Side-chain preferences of a minibinder against ribosomal protein uS5

The starting design is an 86-residue minibinder that lays its second and fourth helices against bacterial uS5, a protein of the small ribosomal subunit. All structures and binding changes here come from a computational model that assesses predicted interfaces, and none is measured.

Target sequence: MIEQKDETKLEERILTIKRVTKKTTGGNYVTFSALVVVGNGRGSVGIGLGRGLEVPQAIRKAVTQAKKHMLDVPIYKSTIPHEVKLKYKAGFVLLRPAPEGTGLKIGSVARVIFDLAGIHNASGKIIGSRNQTVNTYLIMEALKSLKARSLPVEEKKDK

Starting binder sequence: GLEEKIKETIRLAEEARSLDGVVDFLESMLNALKKNKDSSDFDDVFERLIKAAKEAREKHRGTNVGDQFEQIINAMEQVYEELKNQ

Computed backbone of the complex, before any changes:
Amino acid sequence: MIEQKDETKLEERILTIKRVTKKTTGGNYVTFSALVVVGNGRGSVGIGLGRGLEVPQAIRKAVTQAKKHMLDVPIYKSTIPHEVKLKYKAGFVLLRPAPEGTGLKIGSVARVIFDLAGIHNASGKIIGSRNQTVNTYLIMEALKSLKARSLPVEEKKDK
Amino acid sequence: GLEEKIKETIRLAEEARSLDGVVDFLESMLNALKKNKDSSDFDDVFERLIKAAKEAREKHRGTNVGDQFEQIINAMEQVYEELKNQ
């Protein structure tokens, strides 16, 4: 089933705001970065990292980036279609499908991403990194690797 | 004046229902703090506006808007200390 994207139903969450000090030959100055996730709850989710001299700038840039680079995640019965094991830079992630009613048994960054993507049942673990930004990108790479399941039955269904 | 700016900014916090509204409040709060950085009113401006943000957070507890106010409260406390110590 193909669903129409509805931008009035995009939910946005701020994952982190960080203060960044930059050293230059002309002196030190402060910038901010914001990491934002957006999603429609129906398989479309995006992340954005924005930087600015002030926090509002950083957030607005992050939201714009997230909306421009949405990922369509194959979802099967409110879970992911198959197990994923992925190593990316310094991190490792394991994701597993779970039956309805299980909920999300995974770390807080992944919970927010999965919730906005519409993944309500899954388990997993992130190892080797405690950096929220790295973990966010690791989760997105794992979701990008998912393949839709083939349906073995030929019948007309509500989807 | 200052009082009018503070009231307008509080209204933005009270009326926020989306990330755009939260960011509008944040922008207004930052402007008020910067305009009053060298004023004896600086600490009072911060205290009144951060209180409005905290009240909005509680009003929206358990929702995305509440979480967004939580994040900007943490960020603004850091910004306040930086501005105060310049």

Binder helix 2 mainly covers a target helix carrying Val55, Pro56, Ile59 and Arg60, and reaches Glu54 in the adjoining loop. Binder helix 4 follows a target strand from Glu11 to Arg19 and also meets Phe32. Each step mutates the template, meaning the best binder so far, and mutations carry forward only when predicted binding improves.

Step 1 puts tyrosine in place of Leu19, a helix 2 residue resting against target Glu12, Ile14 and Ile59. Predicted binding is reduced. Tyrosine keeps those neighbours, but binder Val23 loses target Pro56 and Ile59, and binder Asp24 loses its salt bridge to target Arg60. The larger ring probably displaces this part of the helix.

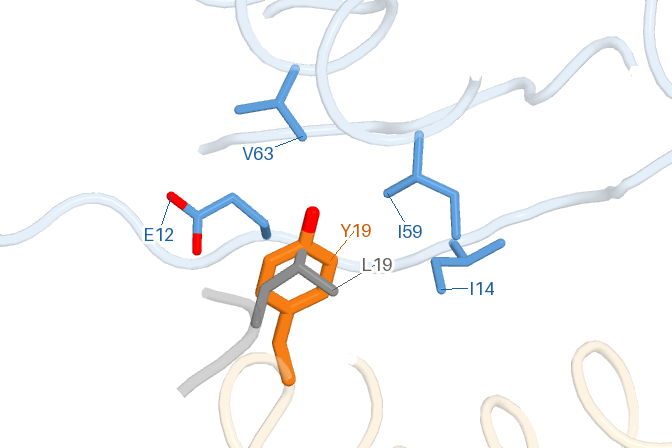
Tyrosine (orange) in place of Leu19 (gray), with target Glu12, Ile14, Ile59 and Val63 in blue. Here and below, any dashes link polar atoms that lie close in one sampled model; a bond that most other predictions lack is treated as absent in the text.

Step 2 combines lysine in place of Leu30, serine in place of Lys34 and isoleucine in place of Glu82. The leucine touches target Pro56, while Lys34 and Glu82 form salt bridges with target Glu54 and Arg19, respectively. Predicted binding is greatly reduced. Lys30 takes over the pairing with Glu54, Ser34 makes no lasting contact, and Ile82 lies against target Arg19 and Val30. Losing the original charge pairs may be the cost, though no single mutation can be blamed.

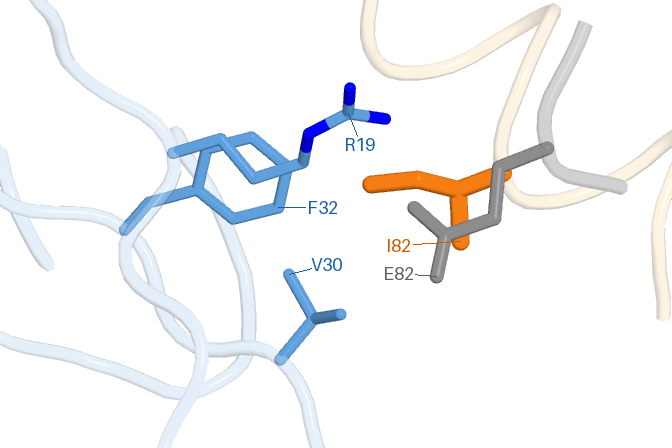
Isoleucine in place of Glu82, with target Arg19, Val30 and Phe32.

Step 3 tries methionine in place of Lys34, the helix 2 partner of target Glu54. The result is a large reduction in predicted binding. The model cannot place this binder reliably, so its contacts are unknown. Methionine has similar reach but no charge, which suggests that the salt bridge matters.

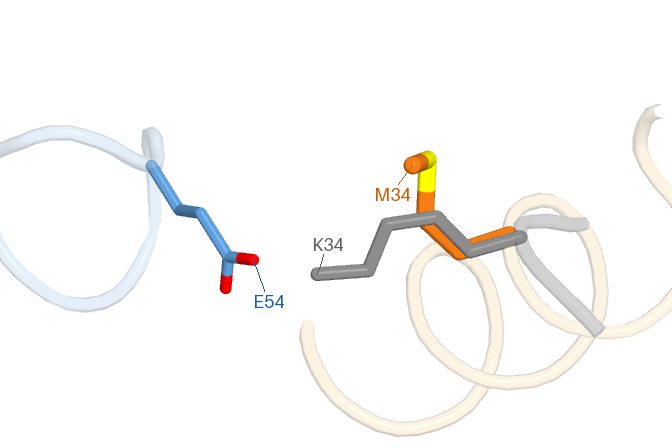
Methionine in place of Lys34, with target Glu54.

Step 4 sets asparagine in place of Glu27, which leans from helix 2 onto target Pro56 and pairs with target Arg60. Predicted binding is sharply reduced. The shorter, neutral asparagine keeps the proline contact but loses the salt bridge. Binder Asp20 gains a bridge to Arg60, apparently a poor substitute.

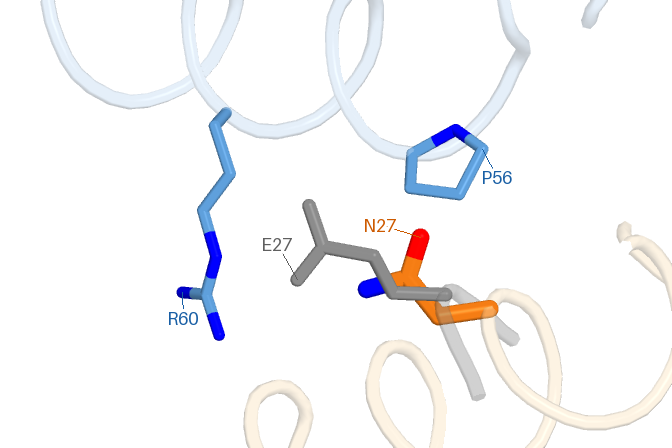
Asparagine in place of Glu27, with target Pro56 and Arg60.

Step 5 brings methionine in place of Leu26, glutamate in place of Asn64 and tyrosine in place of Glu82. Leu26 covers target Val55 and Pro56, Asn64 hydrogen-bonds to target Glu11 and Arg13, and Glu82 pairs with target Arg19. Together they greatly reduce predicted binding. Met26 adds target Ile59, and Glu64 bridges to Arg13 but sits near the negative Glu11. Tyr82 leaves Arg19 for target Val30, and binder Gln71 slips off target Ile14. Repulsion and the lost Arg19 pair are plausible causes that this step cannot separate.

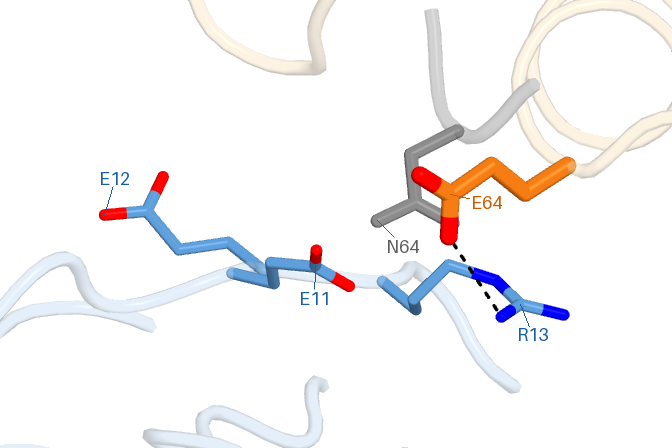
Glutamate in place of Asn64, with target Glu11, Glu12 and Arg13.

Step 6 has asparagine in place of Lys34, whose amine pairs with target Glu54. This reduces predicted binding. Asparagine only grazes the glutamate, and with both polar and nonpolar replacements faring worse, the position seems to need a long, positive side chain.

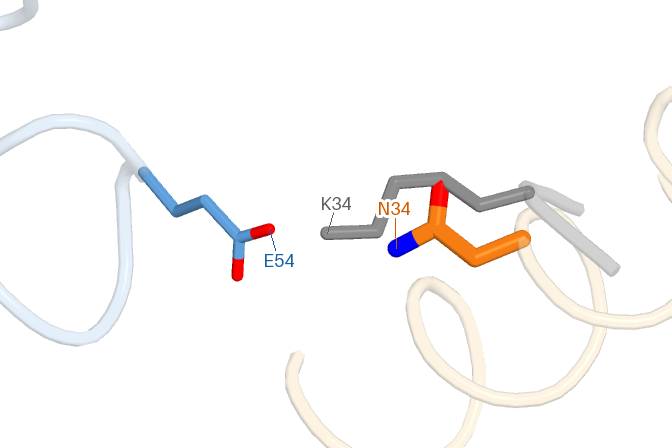
Asparagine in place of Lys34, with target Glu54.

Step 7 puts aspartate in place of Glu82, which pairs with target Arg19 near the end of helix 4. Predicted binding is improved, and Asp82 enters the template. Aspartate keeps both the packing and the salt bridge, so the contacts do not explain the gain. A shorter acid may lose less freedom on forming the same pair.

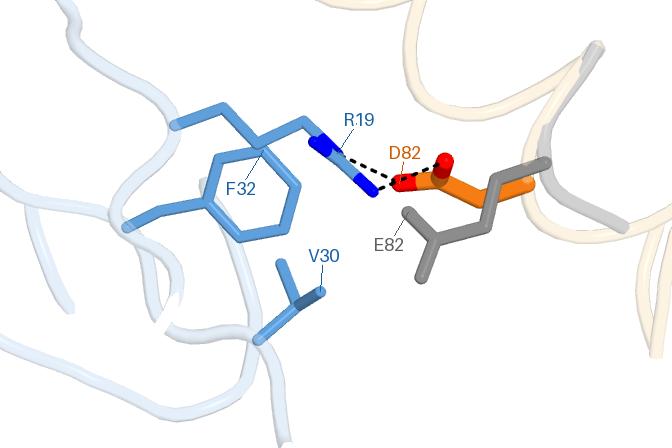
Aspartate in place of Glu82, with target Arg19, Val30 and Phe32.

Step 8 tries lysine in place of Leu19, which sits among target Glu12, Ile14 and Ile59. Predicted binding is greatly reduced, and no dependable arrangement of the complex emerges. Burying a charge beside two isoleucines is probably costly, even with a glutamate nearby.

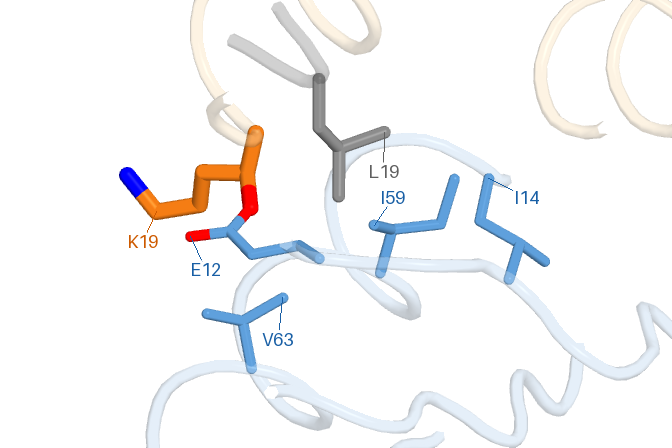
Lysine in place of Leu19, with target Glu12, Ile14, Ile59 and Val63.

Step 9 introduces arginine in place of Ala75, a helix 4 contact for target Ile17. Predicted binding is essentially unchanged, so alanine stays. Arginine still touches Ile17 and adds a hydrogen bond to its backbone, a gain perhaps offset by having to order a long side chain.

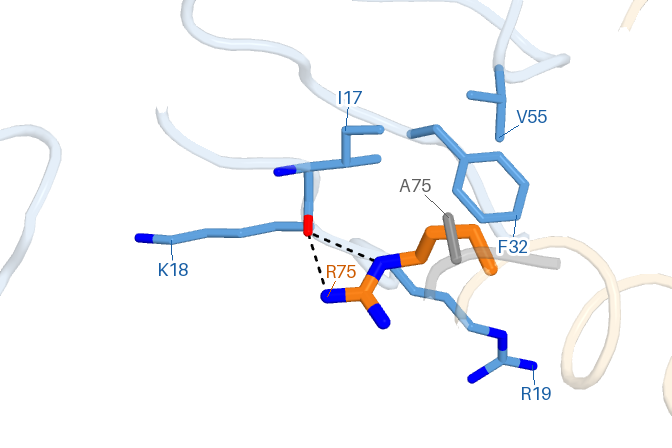
Arginine in place of Ala75, with target Ile17, Lys18, Arg19, Phe32 and Val55.

Step 10 combines alanine in place of Leu26, threonine in place of Leu30 and methionine in place of Gln71. Both leucines touch target Pro56, and Leu26 also meets target Val55. Gln71 rests on target Ile14 and hydrogen-bonds to the backbone of target Leu15. The set improves predicted binding, and all three mutations join the template.

Ala26 now only brushes Pro56, Thr30 meets target Glu54, and Met71 lies across Ile14 and Leu15. Binder Met76 gains target Val55, while binder Gln68 loses its hydrogen bond to the backbone of target Glu12. Methionine may suit the nonpolar strand surface, and smaller helix 2 residues may let the binder resettle, but the credit belongs to the group.

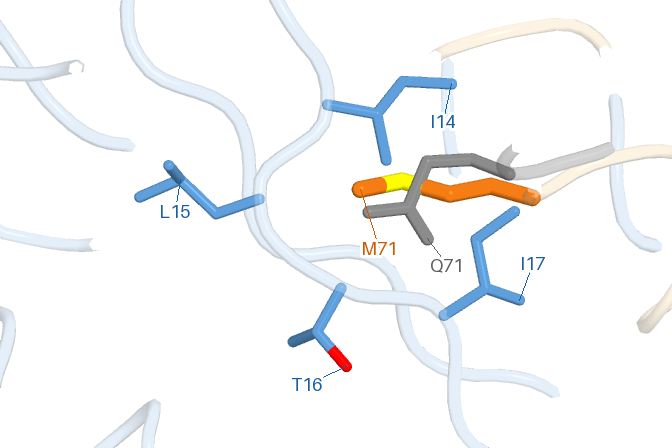
Methionine in place of Gln71, with target Ile14, Leu15, Thr16 and Ile17.

Step 11 sets serine in place of Asn64, the helix 4 residue hydrogen-bonded to target Glu11 and Arg13. Predicted binding holds about level, and the template keeps asparagine. Serine touches Arg13 without either bond, implying that those bonds add little overall.

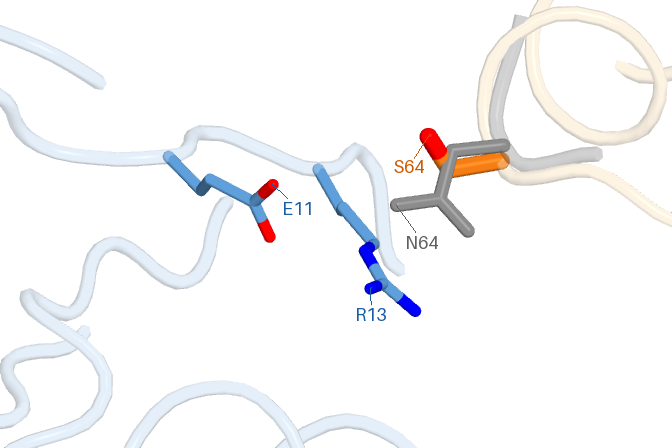
Serine in place of Asn64, with target Glu11 and Arg13.

Step 12 brings isoleucine in place of Val23, tyrosine in place of Met76 and aspartate in place of Gln78. Val23 fits against target Pro56, Ile59 and Arg60, Met76 against target Val55, and Gln78 against target Arg19. A large reduction in predicted binding follows. Tyr76 and Asp78 keep those partners, but Ile23 loses Pro56 and binder Ala75 loses Val55. Gains elsewhere, including hydrogen bonds to the backbone of target Glu12, do not compensate. Added bulk may disturb the fit, although no mutation is tested alone.

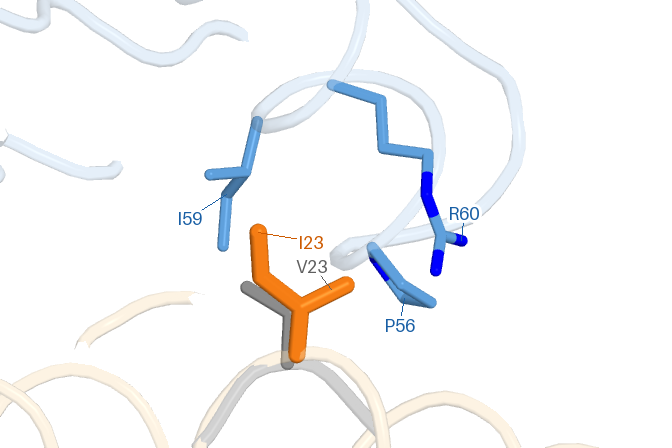
Isoleucine in place of Val23, with target Pro56, Ile59 and Arg60.

Step 13 tries asparagine in place of Gln68, which lies against target Ile14 from helix 4. Predicted binding is improved, and Asn68 is carried forward. It keeps that contact and hydrogen-bonds to the backbone of target Glu12 and Ile14. Binder Asp67 settles against target Arg13, binder Met71 shifts from target Leu15 to Thr16, and binder Thr30 leaves target Glu54. The shorter side chain probably holds its amide at a better distance from the strand.

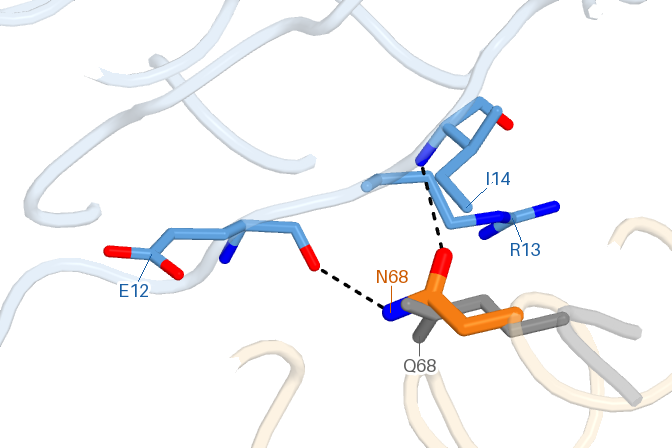
Asparagine in place of Gln68, with target Glu12, Arg13 and Ile14.

Step 14 puts histidine in place of Asp24, a helix 2 salt-bridge partner of target Arg60. There is little change in predicted binding, and aspartate remains. Histidine hardly reaches the arginine, so this bridge appears less important than the one from binder Glu27.

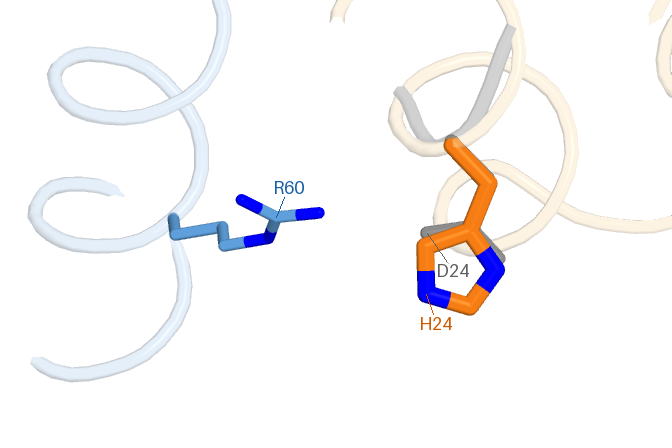
Histidine in place of Asp24, with target Arg60.

Step 15 has glutamine in place of Asp67, which forms a salt bridge from helix 4 to target Arg13. Predicted binding is about the same, leaving the template as it is. Glutamine retains the contact without the charge pair, which may be worth little because water competes for both charges.

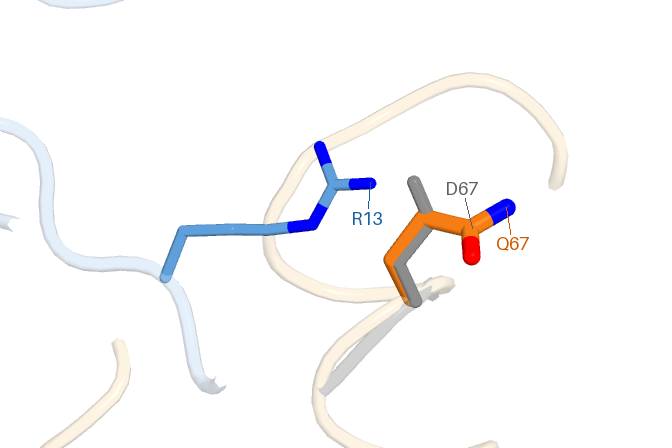
Glutamine in place of Asp67, with target Arg13.

Step 16 introduces arginine in place of Gln78, a helix 4 neighbour of target Arg19. With predicted binding effectively unchanged, the mutation is not kept. Arg78 still lies along Arg19, and binder Met71 picks up target Ile17. The contact seems to depend little on the tip of the side chain.

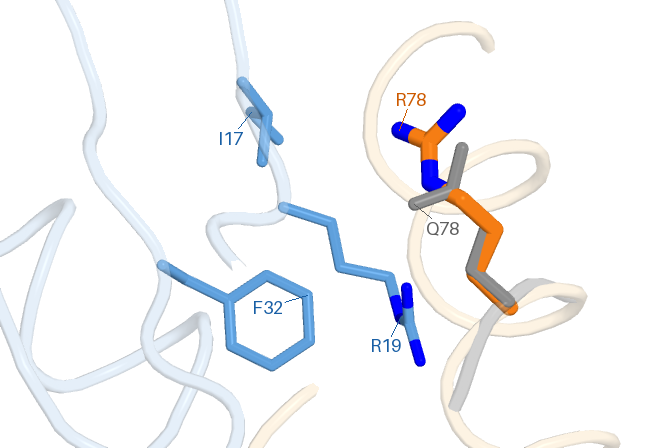
Arginine in place of Gln78, with target Ile17, Arg19 and Phe32.

Step 17 sets lysine in place of Asp67, the acid paired with target Arg13. Predicted binding stays roughly unchanged, and aspartate is retained. Lysine rests against the arginine despite their like charges, supporting the inference that charge matters little here.

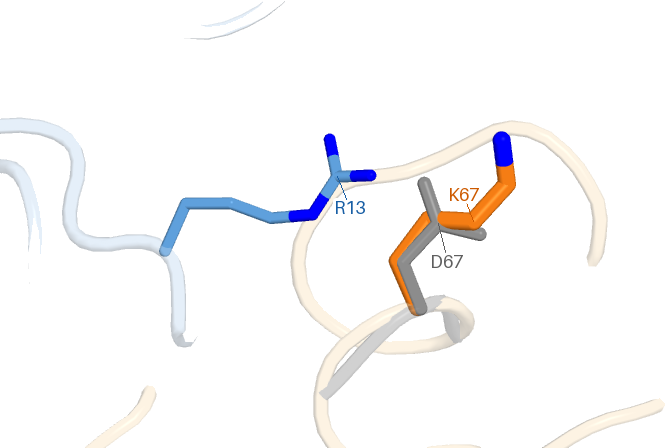
Lysine in place of Asp67, with target Arg13.

The best design overall is the template from step 13, whose predicted binding is greatly improved over the start and whose interface is modelled with confidence. It carries Ala26, Thr30, Asn68, Met71 and Asp82.

Final binder sequence: GLEEKIKETIRLAEEARSLDGVVDFAESMTNALKKNKDSSDFDDVFERLIKAAKEAREKHRGTNVGDNFEMIINAMEQVYEDLKNQ

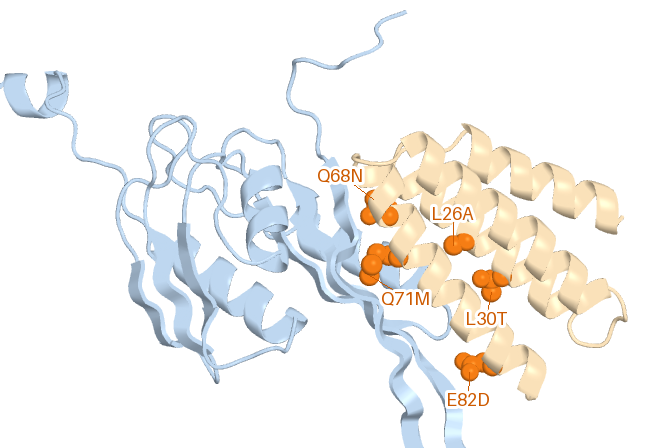
The final complex, with the target in pale blue, the binder in pale orange and side chains that differ from the start as orange spheres.

On binder helix 2, the predictions favor a compact nonpolar patch with charge pairs beside it. That means leucine at 19 against target Ile14 and Ile59, glutamate at 27 for target Arg60, and lysine at 34 for target Glu54. On helix 4 they favor asparagine at 68 to bond with the target strand's backbone, and a short acid at 82 for target Arg19. Methionine at 71 with small residues at 26 and 30 is favored as a set. Binder positions 24, 64, 67, 75 and 78 tolerate the single mutations tried.

The predictions argue against tyrosine or lysine at binder position 19 and against removing the charge at 27 or 34. Less certainly, because the evidence comes from combined mutations, they also disfavor extra bulk at 23 and 76, an acid at 64 beside target Glu11, and an uncharged residue at 82.